# Design review: a nanobody against a bacterial cupin type-2 domain-containing protein

The target is a bacterial cupin type-2 domain-containing protein.

Target sequence: MSTGLFKEIGYVKANDLQMGPQTPGQVRKKALEAGELWVGQCHVTALDTPSQWHHHKEFDSVMFMLSGRIRVDFGENGEQSFEIGKGDYAYFPRRAIHRCQILEGGNDVHYVFVRVGAGETVVNHDRPGMFAPELTD

Starting nanobody, numbered sequentially along its chain: QVQLQESGGGLVQAGGSLRLSCAVSGITVSDAVMYWYRQAPGKQRELVAIIWQNGDIFYADSAKGRFTISRDNTKNTVYLQMDNLKPEDTAVYYCNAWVDYDHYWGQGTQVTVSS

This is the structural model for those sequences.
Amino acid sequence: MSTGLFKEIGYVKANDLQMGPQTPGQVRKKALEAGELWVGQCHVTALDTPSQWHHHKEFDSVMFMLSGRIRVDFGENGEQSFEIGKGDYAYFPRRAIHRCQILEGGNDVHYVFVRVGAGETVVNHDRPGMFAPELTD
Amino acid sequence: QVQLQESGGGLVQAGGSLRLSCAVSGITVSDAVMYWYRQAPGKQRELVAIIWQNGDIFYADSAKGRFTISRDNTKNTVYLQMDNLKPEDTAVYYCNAWVDYDHYWGQGTQVTVSS
Repeated sequence: MSTGLFKEIGYVKANDLQMGPQTPGQVRKKALEAGELWVGQCHVTALDTPSQWHHHKEFDSVMFMLSGRIRVDFGENGEQSFEIGKGDYAYFPRRAIHRCQILEGGNDVHYVFVRVGAGETVVNHDRPGMFAPELTD
Repeated sequence: QVQLQESGGGLVQAGGSLRLSCAVSGITVSDAVMYWYRQAPGKQRELVAIIWQNGDIFYADSAKGRFTISRDNTKNTVYLQMDNLKPEDTAVYYCNAWVDYDHYWGQGTQVTVSS
């Protein structure tokens, strides 16, 4: 059972977002779910710097930065990175291992997330790598 | 123009209490997500508490059980009640508003907790 589950055309007002799942330093509000879509907003509030390595299990994810700036680390040995700020987009294919660090804007980083898939949204991982193992039946 | 003015800081002995105020002008306080942050010398700024437009509240672990955020819409003011203060609570405390996808900061108020 999901609050905000949609089967038809609908909307959610900004003040009606619900508390979402929390991870260290990320306070989330959930906007809606529709089929495999899960949409919400995240405020990055604390400096677990950098975040734990993690992946989004069976979700493809898009992040759209509303404010602030972050660095994303990734790659087989954690050796690759990019930075994004207000107005920028980032894409995380399912199972891709990454971690994030707040740069400019401190604890006022905000982003919209759009996720497609099912299951848990964050799975912590104890080290870098390219992809977590694919789930099968 | 959005302006935030913190007050209520000062020197207090450990175990004591303080109430911080953040007077807001230029916006209605209930239209913003309101925050308290703090920054100790040589440290990065850290979240203390959030109150959303609909009244939902979040506390950082360091504040849980000791600090209370509240909002008075009649006075257009946000408060932080700080109880059982400890020396590690010594910091400049900042009020922040997030509204219309921008953030606004106050200048901060110093809280010093002596042992």

Every structure and every effect on binding described here comes from computation, not experiment.

## Round 1

Binding is evaluated for aspartate 56 to tryptophan with phenylalanine 58 to tyrosine, which are predicted to hurt it badly. In the starting binder's CDR2, Asp56 forms a salt bridge with target Lys29 and rests against target Met19, while Phe58 covers target Val27. The variant has no reliable docked structure. Replacing a small acid with a bulky ring may cost both charge pairing and fit, but the added hydroxyl at 58 could also contribute.

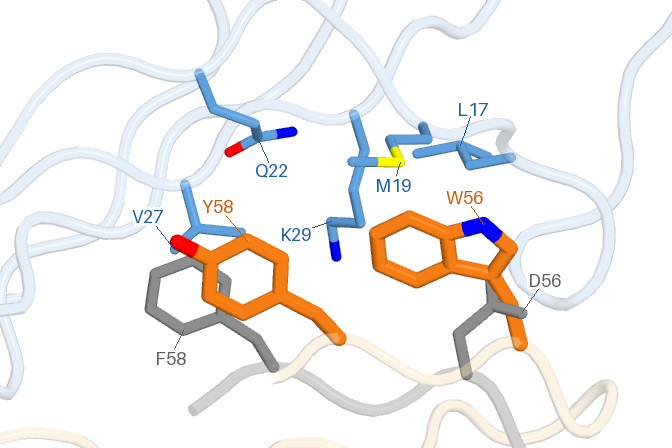
Aspartate 56 to tryptophan and phenylalanine 58 to tyrosine near target Met19, Val27 and Lys29, with old side chains gray, new ones orange and target residues blue. Each close-up shows one of several predicted models, with close polar atoms joined by dashes; the discussion ignores those that don't recur across predictions.

## Round 2

According to the structural model, aspartate 56 to alanine with tyrosine 101 to lysine sharply decreases binding. Alanine cannot pair with target Lys29, and lysine puts a charge where the CDR3 ring of Tyr101 lies against target Leu66. Either could explain why the binder is no longer placed with confidence.

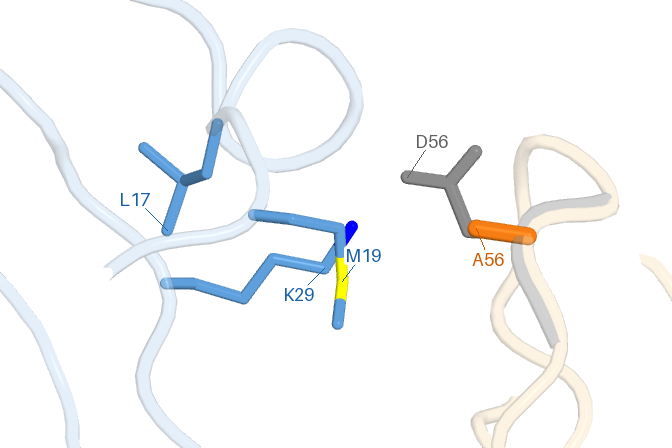
Aspartate 56 to alanine, overlaid on the earlier pose beside target Leu17, Met19 and Lys29.

## Round 3

The substitutions are tyrosine 35 to asparagine and aspartate 56 to asparagine, and the predicted verdict is a large loss. Tyr35, in CDR1, both touches and hydrogen-bonds to target His43, which a short asparagine may not reach. Asn56 keeps the shape of aspartate without its charge. No dependable pose emerges, so the starting design remains the best design so far.

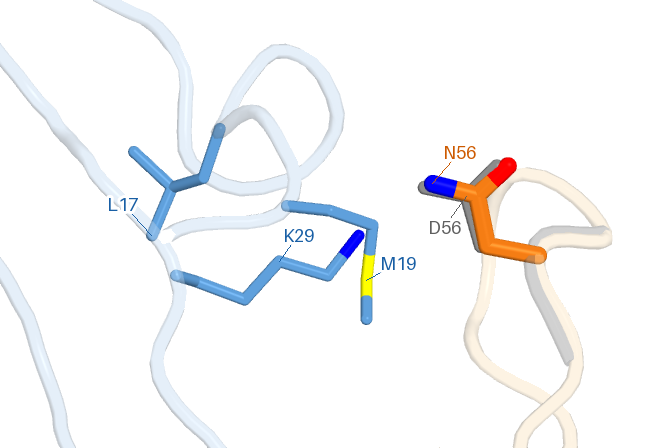
Aspartate 56 to asparagine, overlaid on the earlier pose beside target Met19 and Lys29.

## Round 4

Introduce tyrosine 35 to threonine and aspartate 56 to valine, and what you get is essentially no shift in predicted binding. Thr35 has no persistent contact with the target, and Val56 keeps the contact with target Met19 but gives up the salt bridge.

The binder settles into a different position. Its Asp31 backbone gains a hydrogen bond to target Asn15, and its Gln44 gains one to the backbone of target Leu47. Binder Tyr37 leaves target Asn107 for target Thr45, which binder Leu47 no longer touches. These new contacts may offset the losses, so neither Tyr35 nor Asp56 appears indispensable. The pair is not carried forward.

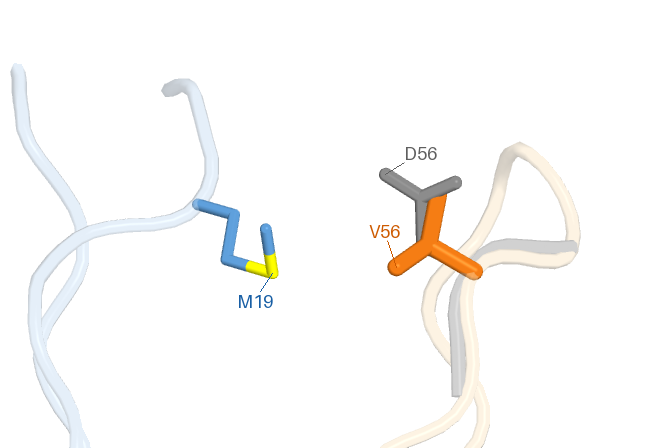
Aspartate 56 to valine beside target Met19, with the old binder overlaid on the new pose.

## Round 5

As a result of tyrosine 35 to tryptophan and aspartate 56 to tyrosine, predicted affinity drops steeply. Both side chains grow, one beside target His43 and the other beside target Met19 and Lys29. Crowding is plausible, as is the loss of the original polar contacts, but the modelled complex is too uncertain to tell.

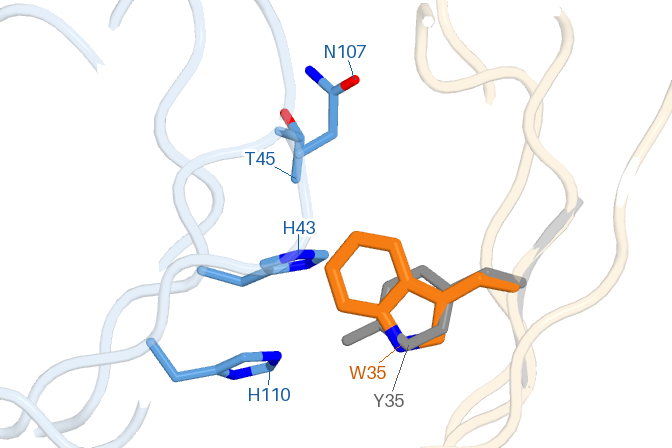
Tyrosine 35 to tryptophan, overlaid on the earlier pose near target His43, Thr45, Asn107 and His110.

## Round 6

According to the prediction, the variant with asparagine 54 to tyrosine and tryptophan 98 to phenylalanine binds far worse than the best design so far. Asn54, in CDR2, hydrogen-bonds to the backbone of target Asn15, and Trp98, in CDR3, spans target Leu66 and His110. Tyrosine is probably too long to reproduce that bond, and phenylalanine offers less surface. The variant finds no convincing position on the target.

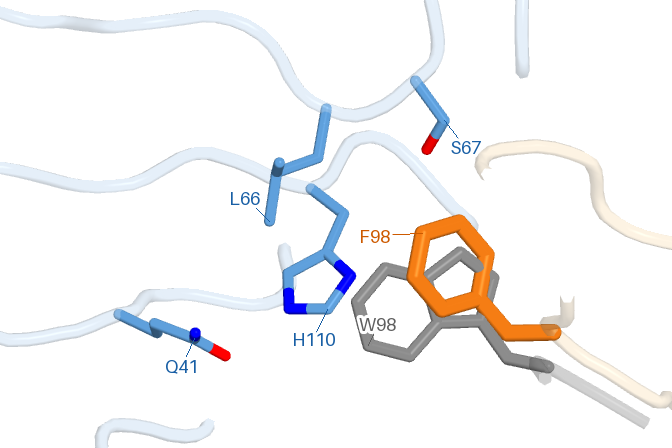
Tryptophan 98 to phenylalanine near target Leu66, Ser67 and His110.

## Round 7

Evaluated together, isoleucine 50 to valine and tryptophan 52 to valine are predicted to hurt binding severely. In CDR2, Ile50 touches target Val27, and Trp52 lies across target Met19, Val27 and Lys29. Shrinking both probably leaves this largely nonpolar patch poorly covered, which would fit the lack of a reliable pose.

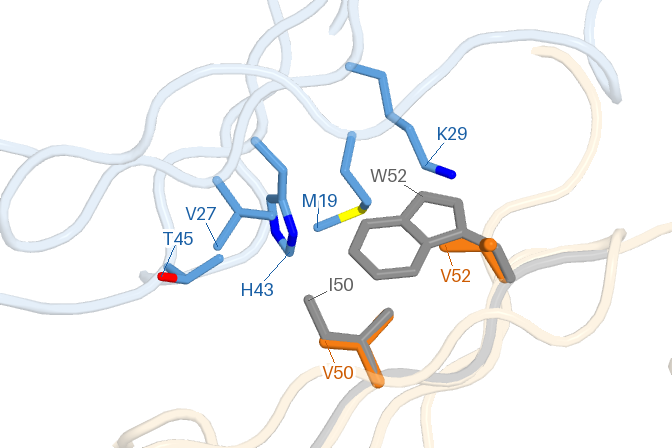
Isoleucine 50 to valine and tryptophan 52 to valine, overlaid on the earlier pose near target Met19, Val27 and Lys29.

## Round 8

In the structural model, asparagine 54 to tyrosine with tyrosine 101 to glutamine greatly decreases binding. The substitutions remove the amide that bonds to the target's Asn15 backbone and the ring that meets target Leu66, and the docking becomes uncertain. Tyr54 has now appeared in two large losses, though never alone.

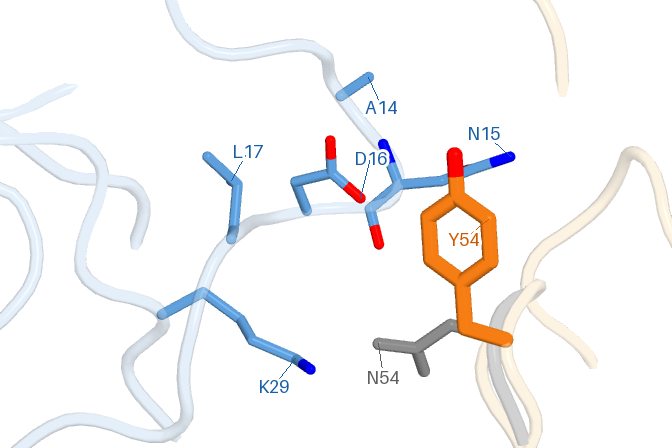
Asparagine 54 to tyrosine, overlaid on the earlier pose near target Asn15, Asp16 and Leu17.

## Round 9

For tyrosine 35 to phenylalanine with aspartate 56 to histidine, the computed verdict is a heavy loss. Phenylalanine lacks the hydroxyl that bonds to target His43, and histidine offers target Lys29 no negative charge. There is no trustworthy pose to inspect. Round 4 gives up the same two interactions at little predicted cost, so their removal is an incomplete explanation.

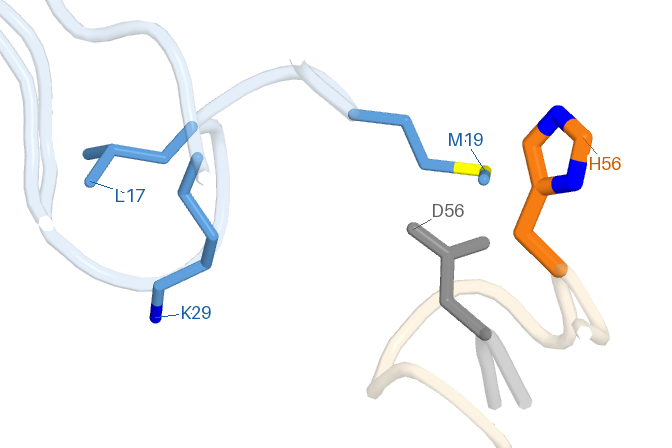
Aspartate 56 to histidine beside target Leu17, Met19 and Lys29.

## Round 10

Introduce glutamine 53 to leucine and asparagine 54 to serine, and predicted binding declines steeply. Both original CDR2 residues meet target Asn15, Gln53 by close contact and Asn54 through a hydrogen bond to its backbone. Leucine may suit this polar loop poorly, and serine may fall short of it. The model cannot settle on a binding arrangement.

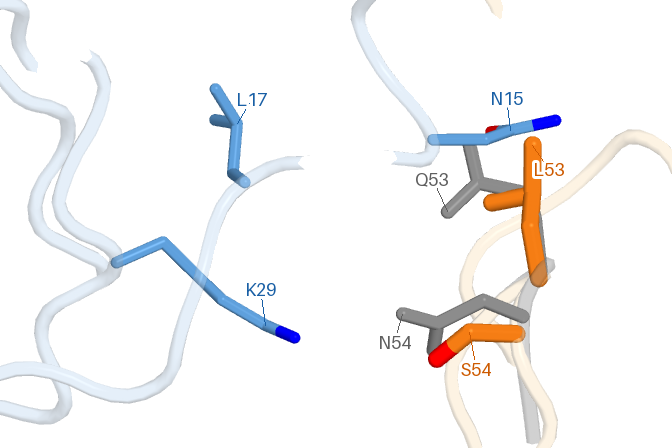
Glutamine 53 to leucine and asparagine 54 to serine, overlaid on the earlier pose near target Asn15.

## Round 11

As a result of isoleucine 50 to valine and aspartate 56 to asparagine, computed affinity falls sharply. These modest changes take a methyl group from the side chain facing target Val27 and a charge from the one facing target Lys29, yet the pose becomes unreliable. Each has appeared in an earlier large loss, but neither is tested alone.

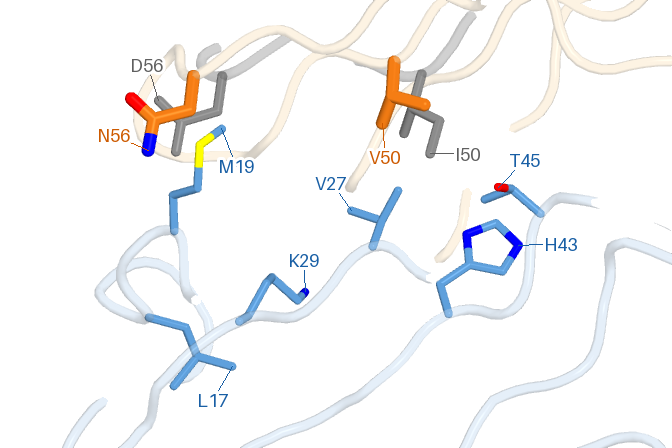
Isoleucine 50 to valine and aspartate 56 to asparagine near target Met19, Val27 and Lys29.

## Round 12

The variant with tryptophan 52 to leucine and histidine 103 to arginine is predicted to bind much worse than the best design so far, still the starting sequence. Leucine has less surface to lay over target Met19, Val27 and Lys29. His103, in CDR3, touches and hydrogen-bonds to target Asp108. Arginine could in principle pair with that acid, but may be too long for the space. Without a credible complex, the two effects cannot be separated.

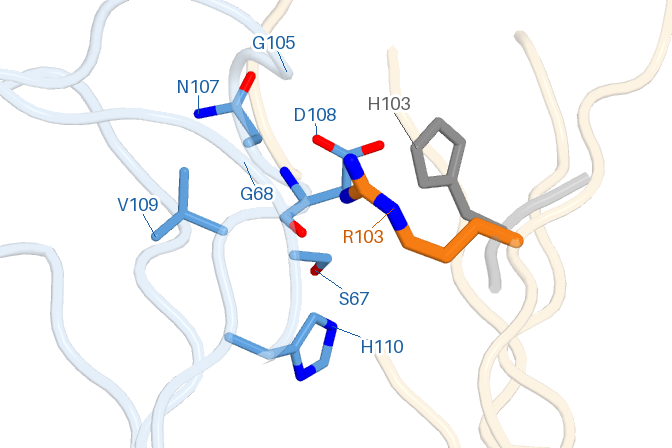
Histidine 103 to arginine, overlaid on the earlier pose near target Asn107, Asp108 and His110.

## Round 13

Binding is evaluated for phenylalanine 58 to leucine with aspartate 102 to glutamate, which are predicted to help it. Where Phe58 touches target Val27, Leu58 meets target Met19 and Gln22. In CDR3, the longer Glu102 preserves the salt bridge that Asp102 makes with target Lys86.

Two hydrogen bonds disappear, from binder Tyr37 to target His43 and from binder His103 to target Asp108. A better nonpolar fit at 58 or an easier reach at 102 may outweigh them, though neither substitution can take the credit alone. Both are carried forward in the new best design so far.

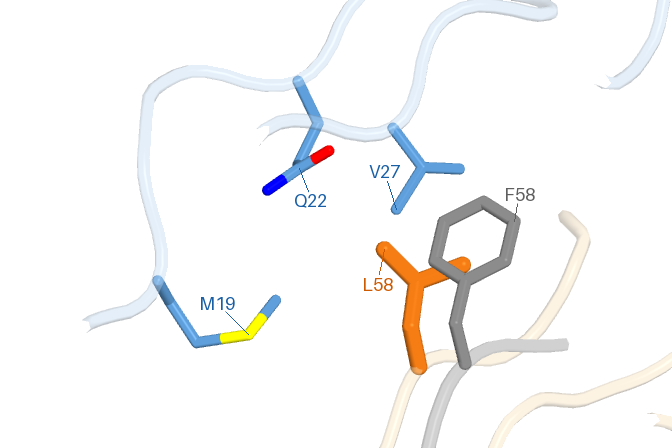
Phenylalanine 58 to leucine among target Met19, Gln22 and Val27.

## Round 14

According to the structural model, aspartate 56 to glutamine with leucine 58 to isoleucine decreases binding. Gln56 still touches target Met19 and hydrogen-bonds to its backbone, but the salt bridge to target Lys29 is gone. Ile58, which branches closer to the main chain than leucine, keeps target Met19 and loses target Gln22.

Nearby, binder Trp52 gains contact with target Gln18, and binder Gln53 hydrogen-bonds to target Asn15, while binder Asn54 loses its bond to that residue's backbone. The gains apparently do not cover the losses, and Asp56 and Leu58 stay.

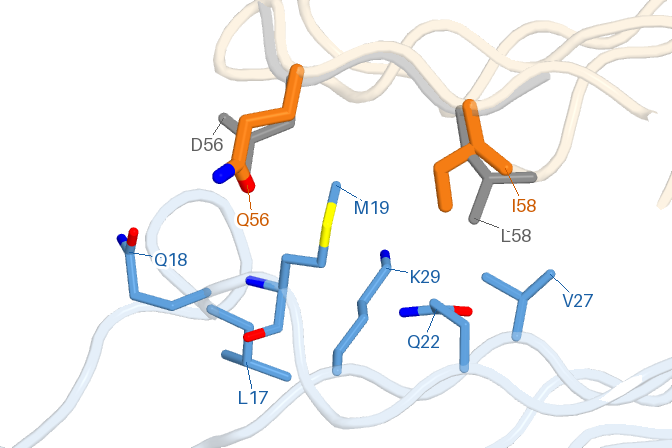
Aspartate 56 to glutamine and leucine 58 to isoleucine near target Met19, Gln22 and Lys29.

## Round 15

The substitutions are valine 33 to threonine and histidine 103 to serine, and the predicted verdict is a large gain. Position 33, in CDR1, makes no lasting target contact as either residue. In the best design so far, His103 touches target Asp108 and His110 and hydrogen-bonds to the latter. Ser103 leaves His110, stays against Asp108 and restores a hydrogen bond to it. The backbone of binder framework residue Arg45 also gains a hydrogen bond to target Asn107.

The smaller serine may let this target loop sit closer to the binder, although an indirect effect of Thr33 cannot be excluded. Both substitutions are kept.

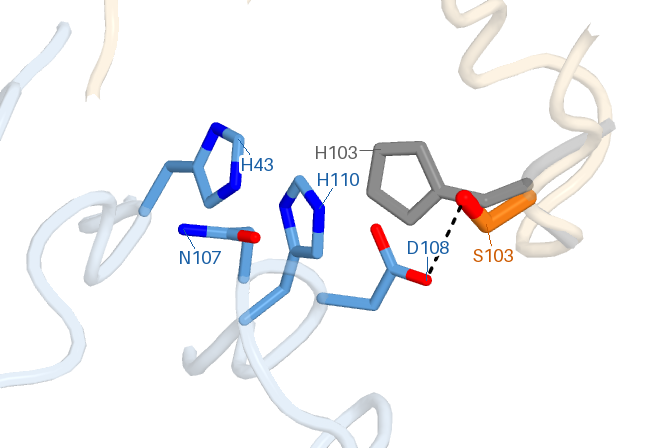
Histidine 103 to serine near target Asn107, Asp108 and His110.

## The final design

The best design overall comes from round 15: QVQLQESGGGLVQAGGSLRLSCAVSGITVSDATMYWYRQAPGKQRELVAIIWQNGDILYADSAKGRFTISRDNTKNTVYLQMDNLKPEDTAVYYCNAWVDYESYWGQGTQVTVSS

It differs from the start at Thr33, Leu58, Glu102 and Ser103. Its modelled interface is confident, and it is predicted to bind far better than the starting nanobody.

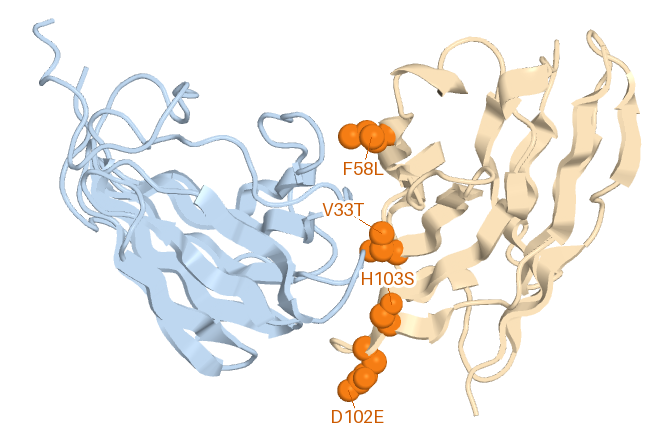
The final complex, with the target pale blue, the binder pale orange and the side chains that differ from the start as orange spheres.

## What the predictions favor

At target Met19, Val27 and Lys29, the predictions favor nonpolar cover from binder Ile50 and the broad ring of Trp52, with Asp56 supplying the opposite charge to the lysine. Leucine at 58 extends that cover to target Gln22. Polar Gln53 and Asn54 suit the target's Asn15 loop, although the Asn54 hydrogen bond is not among the final contacts.

Elsewhere they favor aromatic side chains: binder Tyr35 at target His43, Trp98 at target Ser67 and His110, and Tyr101 at target Leu66. The target's Asn107 and Asp108 loop takes hydrogen-bond partners, with a small serine at binder position 103 and support from framework Arg45 and Trp105, while framework Tyr37 rests against Asn107. Binder Gln44 and Leu47 add contacts with target Leu47 and Thr45, respectively. An acid at 102 is a reasonable choice, though its salt bridge to target Lys86 is also missing from the final contacts.

The predictions argue against shrinking binder positions 50, 52 or 98, placing large rings at 54 or 56, or putting polar side chains at 101. Every variant that replaces Asp56 is predicted to bind worse, except one that holds level in a shifted pose. All substitutions come in pairs, so these preferences are firmer for the combinations than for any single residue.